A nanobody against a phage transcriptional regulator

The target was a phage transcriptional regulator from Pasteurellaceae.

Target sequence: MEHIPSIETNQPQTMATPPKQLLNVQDVRTVTGLSVTTIYKLVKDGAFPQPKKCGRSTRWRLADIQAYINS

Starting nanobody, numbered sequentially and not by an antibody scheme: QWQLVESGGGLVQAGGSLRLSCTASGFTFIKAVMGWYRQTAGNEREWVAFINFHGIKDYADSVEGRFTISRDNAKNTVYLQMNSLKPEDTAVYYCAANSLDVEEGELLYYWGQGTPVTVSS

Predicted starting complex, target first:
């Protein structure tokens, strides 16, 4: 379940996730606007930060994604 | 103060078209991913489309080929052109901005108030 708050008033809402150092692929999609397919293609081509292996989970360091956004 | 204001929603016959607009104010939007989500009663909010800071676009499978996202940076405005509308597209459509705050380690989500779209058969 996503923890994105629903809009319950007529005013705009803002929300921040709890602090984290590792982003999953959906987090990466959200802050880069890239499709999952594009993300993994760019990883394979060496044009995107390499993910970290956490067992079977794929994660990216937050700082690496920020550097990509700023490139 | 940051604001997203949607417009362009309404009632339309199936097969018809609508263009939604979302104007950002009080905000520097240059590194945010702009997008559209939609929500039907009793369901979770569904992602529809993104356009990023380089103009790269992505769409949900259910709308690809029918919807087009675009942005006009001079007007601080993002658009969703919705063609070939179906009753299943009936929802409240929300403009969104998403960004990363590396100092706090947080993903930031900003939402508009929503614009209702009803597609009648």
């Amino acid at each position: 379940m996503e923890h994105i708050p629903s809009i319950e008033t007529n005013q705009p809402q803002t929300m921040a996730t709890p602090p984290k150092q590792l982003l999953n692929v959906q987090d990466v999609r959200t802050v880069t606007g890239l499709s999952v397919t594009t993300i993994y293609k760019l990883v394979k081509d060496g044009a995107f930060p390499q993910p970290k292996k956490c067992g079977r989970s794929t994660r990216w360091r937050l700082a690496d994604i920020q550097a990509y956004i700023n490139s | 103060q940051w604001q997203l204001v949607e417009s362009g929603g309404g009632l339309v016959q199936a097969g018809g078209s609508l263009r939604l607009s979302c104007t950002a104010s009080g905000f520097t939007f240059i590194k945010a991913v702009m997008g559209w989500y939609r929500q039907t009663a009793g369901n979770e909010r569904e992602w529809v489309a993104f356009i990023n800071f380089h103009g790269i676009k992505d769409y949900a499978d259910s709308v690809e080929g029918r919807f087009t996202i675009s942005r006009d940076n001079a007007k601080n405005t993002v658009y969703l052109q919705m063609n070939s509308l179906k009753p299943e597209d009936t929802a409240v459509y929300y403009c969104a901005a998403n960004s990363l705050d590396v100092e706090e380690g947080e993903l930031l989500y900003y939402w508009g108030q929503g614009t209702p779209v009803t597609v009648s058969s």

All structures and binding outcomes described here were computed, not measured.

The first mutant, V33S in the nanobody's CDR1, was dropped, being predicted to bind worse. Val33 had rested against the target's Val31, Thr32 and Gly33, and with serine no reliable complex emerged. The smaller side chain may have filled that site poorly.

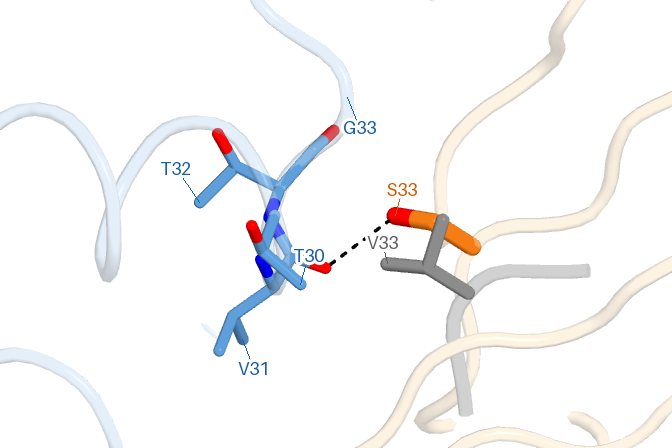
V33S near target Val31, Thr32 and Gly33, with the old side chain gray, the new one orange and target residues blue. Only one of the repeated predictions is pictured each time, with dashes for its possible hydrogen bonds; a bond that most other predictions lack is treated as absent in the text.

The outcome of E106R, in CDR3, was a predicted gain in binding. Glutamate had lain against target Ala16, whereas arginine met Pro19 and hydrogen-bonded to the backbone of Thr17. Its reach and its hydrogen-bond donors, which glutamate lacks, probably suited this loop. The mutant became the incumbent, the design on which further swaps were made.

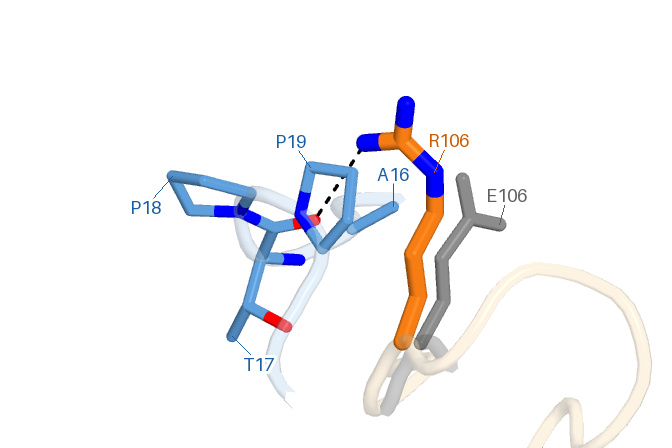
E106R beside target residues Ala16 to Pro19.

Modelled with the target, the CDR3 mutant L100F/Y109P seemed a far weaker binder and gave no dependable pose. Leu100 had nestled among target Val31, Leu62, Ile65, Gln66 and Ile69, while Tyr109 had paired its backbone with that of target Met15. Phenylalanine could have crowded the patch, and proline, lacking an amide hydrogen, could have upset the pairing.

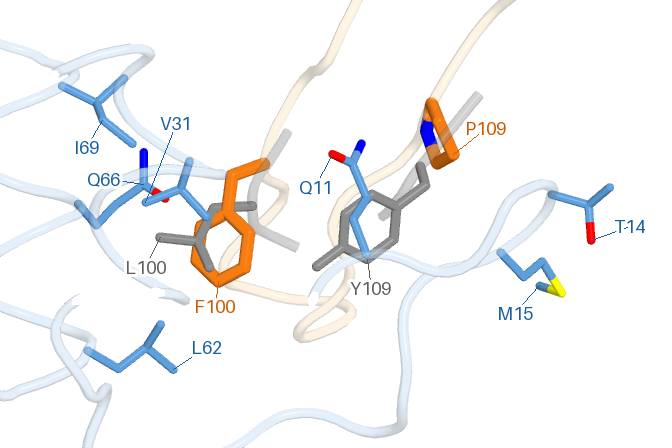
L100F/Y109P with target Met15, Val31, Leu62, Gln66 and Ile69.

The CDR2 mutant D58S brought neither gain nor loss in predicted binding, so the incumbent stayed. A salt bridge to target Arg29 gave way to a hydrogen bond with the Gly33 backbone. Elsewhere the binder gained packing on target Thr30 but lost a hydrogen bond there, along with its contacts with Tyr68. The salt bridge appeared replaceable.

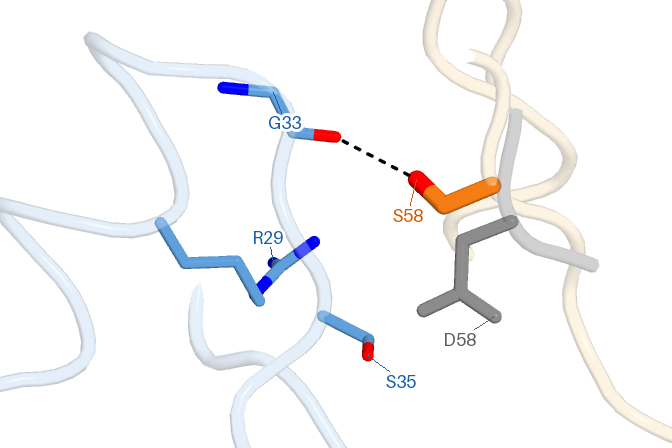
D58S near target Arg29, Gly33 and Ser35.

The result of Y109Q was a gain in computed binding, and the swap was carried forward. Glutamine kept the backbone bond to target Met15 but gave up the ring's contacts with Met15 and Thr30. The main chain seemed to matter more here than the ring, although the contacts did not explain the improvement.

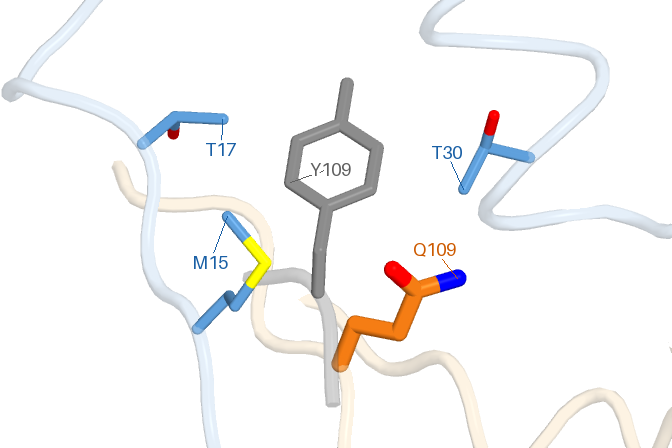
Y109Q with target Met15, Thr17 and Thr30.

In the modelled complex, L100Y/L108V appeared to bind far more weakly than the incumbent. Leu100 had occupied the target's largely hydrophobic helical patch and Leu108 had touched its Ala16, but the mutant could not be placed with confidence. A second setback involving a ring at position 100 suggested limited room, though neither aromatic swap was tested alone.

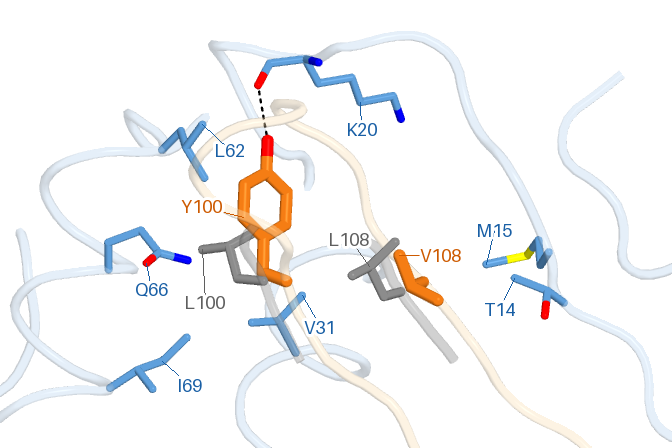
L100Y/L108V with target Thr14, Met15, Val31, Leu62 and Ile69.

The F50S mutant, in CDR2, was a keeper, predicted to bind better. Phenylalanine had leaned on target Arg29 and Gly33, while serine only grazed Gly33. The binder's Trp47 and Asp58 also let go of Arg29, and its Lys31 lost a hydrogen bond to target Ile69. These losses left the gain unexplained, but implied that engaging Arg29 was unnecessary.

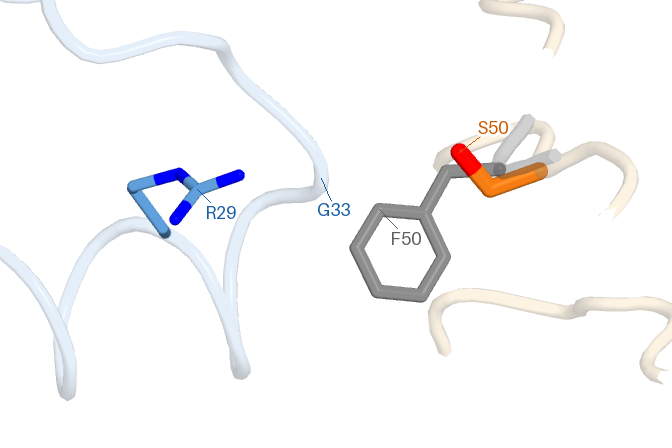
F50S beside target Arg29 and Gly33.

The outcome of H54R, also in CDR2, was a predicted loss of binding. Histidine had sat against target Tyr68 and bonded to the Ser71 backbone. Arginine hydrogen-bonded to both residues, but the binder's Asn98 lost its bond to the backbone of target Thr30. The new bonds may not have repaid the cost of accommodating a long, flexible side chain.

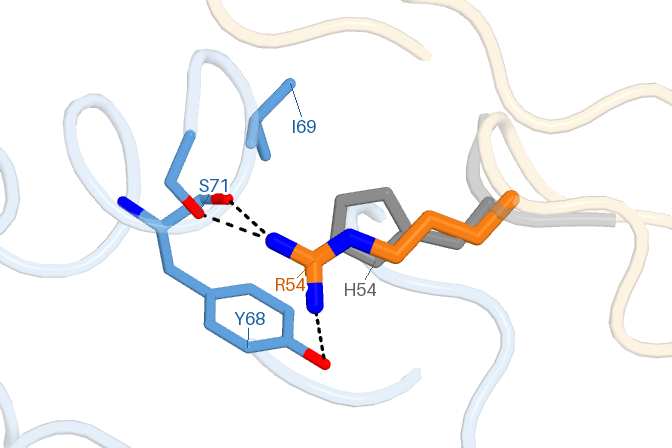
H54R with target Tyr68, Ile69 and Ser71.

Modelled with the target, V33T/Y110R was seemingly a stronger binder, and it became the incumbent. Thr33 stayed against target Thr32 and added a hydrogen bond to the Val31 backbone. In CDR3, Arg110 merely brushed target Gln13 and Thr14, where tyrosine had packed against Thr14. Elsewhere, the binder's His54 gained a bond to the backbone of target Tyr68, and its Leu107 traded target Val31 for Leu23. Unlike serine, threonine offers a hydroxyl while keeping valine's branched shape, which may have helped, but the credit could not be divided between the swaps.

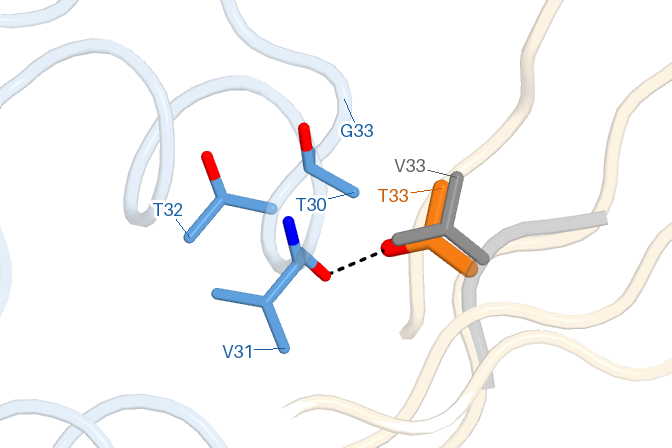
V33T beside target residues Thr30 to Gly33.

The F53D/G105L mutant was dropped, with far worse predicted binding. In CDR2, Phe53 had covered target Thr32, Tyr68 and Ile69, whereas aspartate scarcely reached Ile69. In CDR3, Leu105 retained glycine's backbone bond to target Lys20 and added contact with Gln21. The pose shifted, and the binder's Lys31 parted from target Ile69 and Asn70. Replacing a ring with a charge beside a nonpolar surface was a plausible cause, as was losing glycine's flexibility.

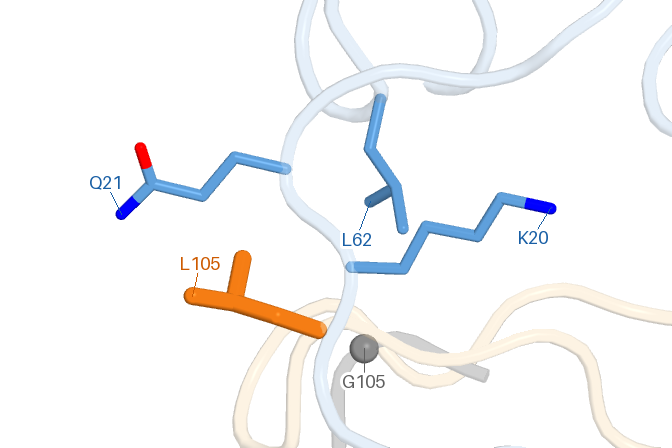
G105L near target Lys20, Gln21 and Leu62.

The result of S99R, in CDR3, was a loss of computed binding. Neither side chain did more than skim target Val31, yet the nanobody moved, losing its Trp2 contacts with target Pro12 and Gln13 and its Asn98 bond to Thr30. The added bulk seemed to disturb the fit without contributing a contact.

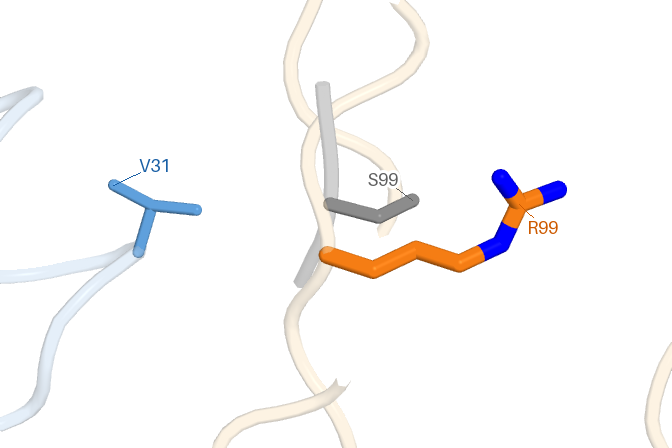
S99R beside target Val31.

As modelled, N52Q/G105F looked a far weaker binder. Gln52 in CDR2 kept asparagine's bond to the backbone of target Thr32, and Phe105 kept the backbone bond to target Lys20 while lying against Lys20 and Gln21. However, the binder's Lys31 again left target Ile69 and Asn70, and its Phe53 left Thr32. Both mutants that enlarged Gly105 thus fared badly, which suggested a preference for glycine without isolating it.

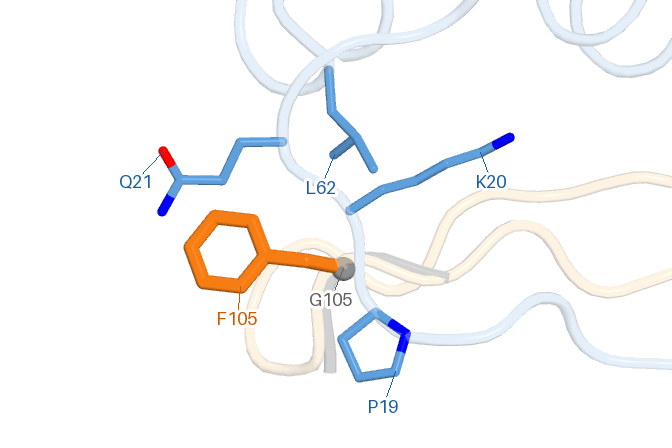
G105F with target Pro19, Lys20, Gln21 and Leu62.

The CDR3 mutant L107I/Q109R showed no predicted gain or loss and was not adopted. Isoleucine still touched target Asp27 but lacked leucine's packing with Thr17, Leu23 and Thr30. Both positions preserved their backbone bonds, to target Thr17 and Met15 respectively, which may explain the tolerance.

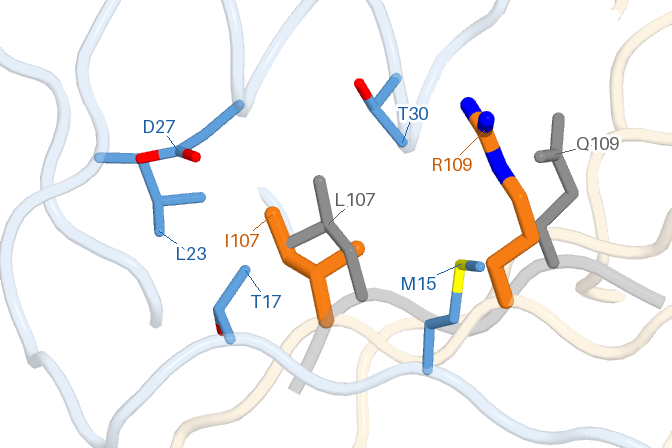
L107I/Q109R with target Met15, Thr17, Leu23, Asp27 and Thr30.

The outcome of H54Y was weaker predicted binding. Tyrosine still lay against target Tyr68 but lacked histidine's hydrogen bond to that residue's backbone. The nanobody shifted, its Lys31 rearranged its bonds, and its Asn98 lost the bond to target Thr30. Together with H54R, this suggested that the compact histidine fitted better than longer side chains.

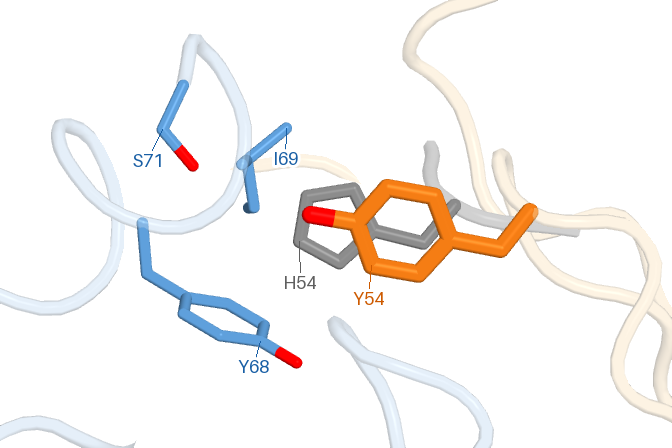
H54Y near target Tyr68, Ile69 and Ser71.

Modelled in the complex, L108I seemed no different as a binder, and leucine was retained. Leucine had packed against target Thr14 and Ala16, while isoleucine made only glancing contact along that strand. Close packing here apparently contributed little.

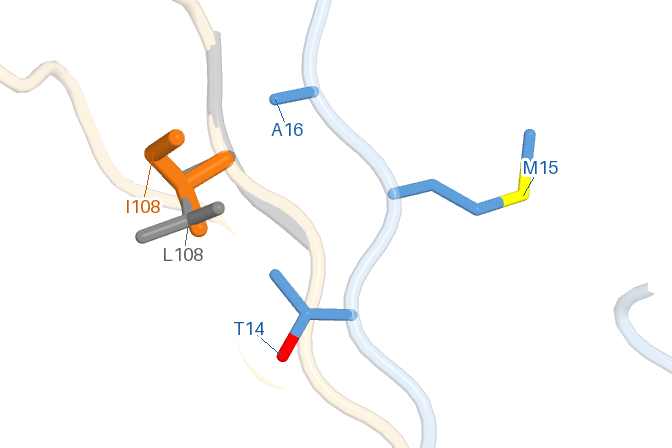
L108I alongside target Thr14, Met15 and Ala16.

The L107F mutant was dropped, as it was expected to bind worse. Phenylalanine kept the main-chain bonds to target Thr17 but exchanged contact with Thr30 for Val31. The binder's Asn98 and Arg106 lost their hydrogen bonds to the target, and its Leu100 slipped off target Ile65. Since isoleucine had been tolerated, the ring was probably too bulky.

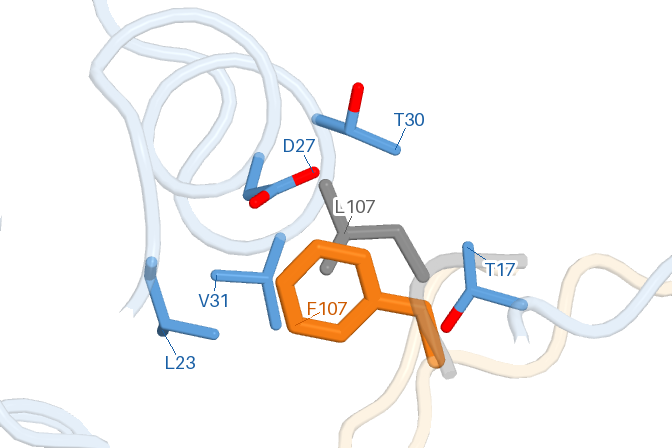
L107F among target Thr17, Leu23, Asp27, Thr30 and Val31.

The best design was V33T/F50S/E106R/Y109Q/Y110R. Its interface was modelled with confidence, and it was predicted to bind far better than the starting nanobody.

Final sequence: QWQLVESGGGLVQAGGSLRLSCTASGFTFIKATMGWYRQTAGNEREWVASINFHGIKDYADSVEGRFTISRDNAKNTVYLQMNSLKPEDTAVYYCAANSLDVEEGRLLQRWGQGTPVTVSS

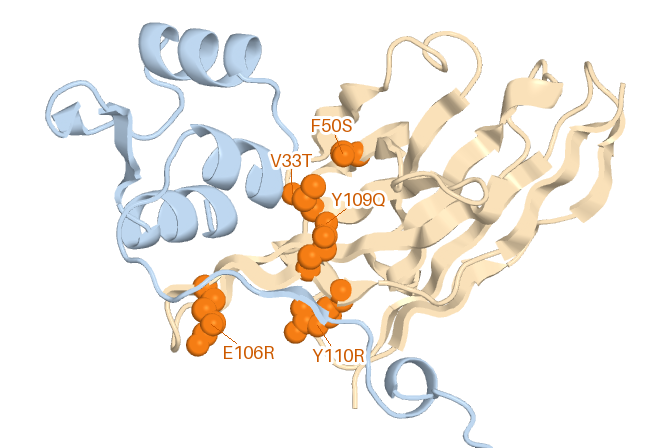
The final complex, with the target pale blue, the binder pale orange and the side chains changed from the start as orange spheres.

The predictions favored a binder that paired its main chain with the target's, through Gly105, Leu107, Gln109 and Trp111 opposite Lys20, Thr17, Met15 and Gln13. Along that stretch of the binder they preferred arginine to glutamate at 106, an aliphatic side chain at 107, and glutamine to tyrosine at 109. Against the target's helices, the favored design used Leu100 and Phe53 for nonpolar packing, with compact hydrogen-bonding side chains at Thr33, Asn52, His54 and Asn98. A small residue suited binder position 50, and the salt bridge to target Arg29 was dispensable.

The predictions disfavored serine at binder position 33 and larger side chains at 54, 99 and 107. On the less certain evidence of paired swaps, they also argued against aromatic rings at 100, a negative charge at 53, bulk at 105 and proline at 109. Added contacts were a poor guide to predicted binding when the rest of the interface gave way to make room for them.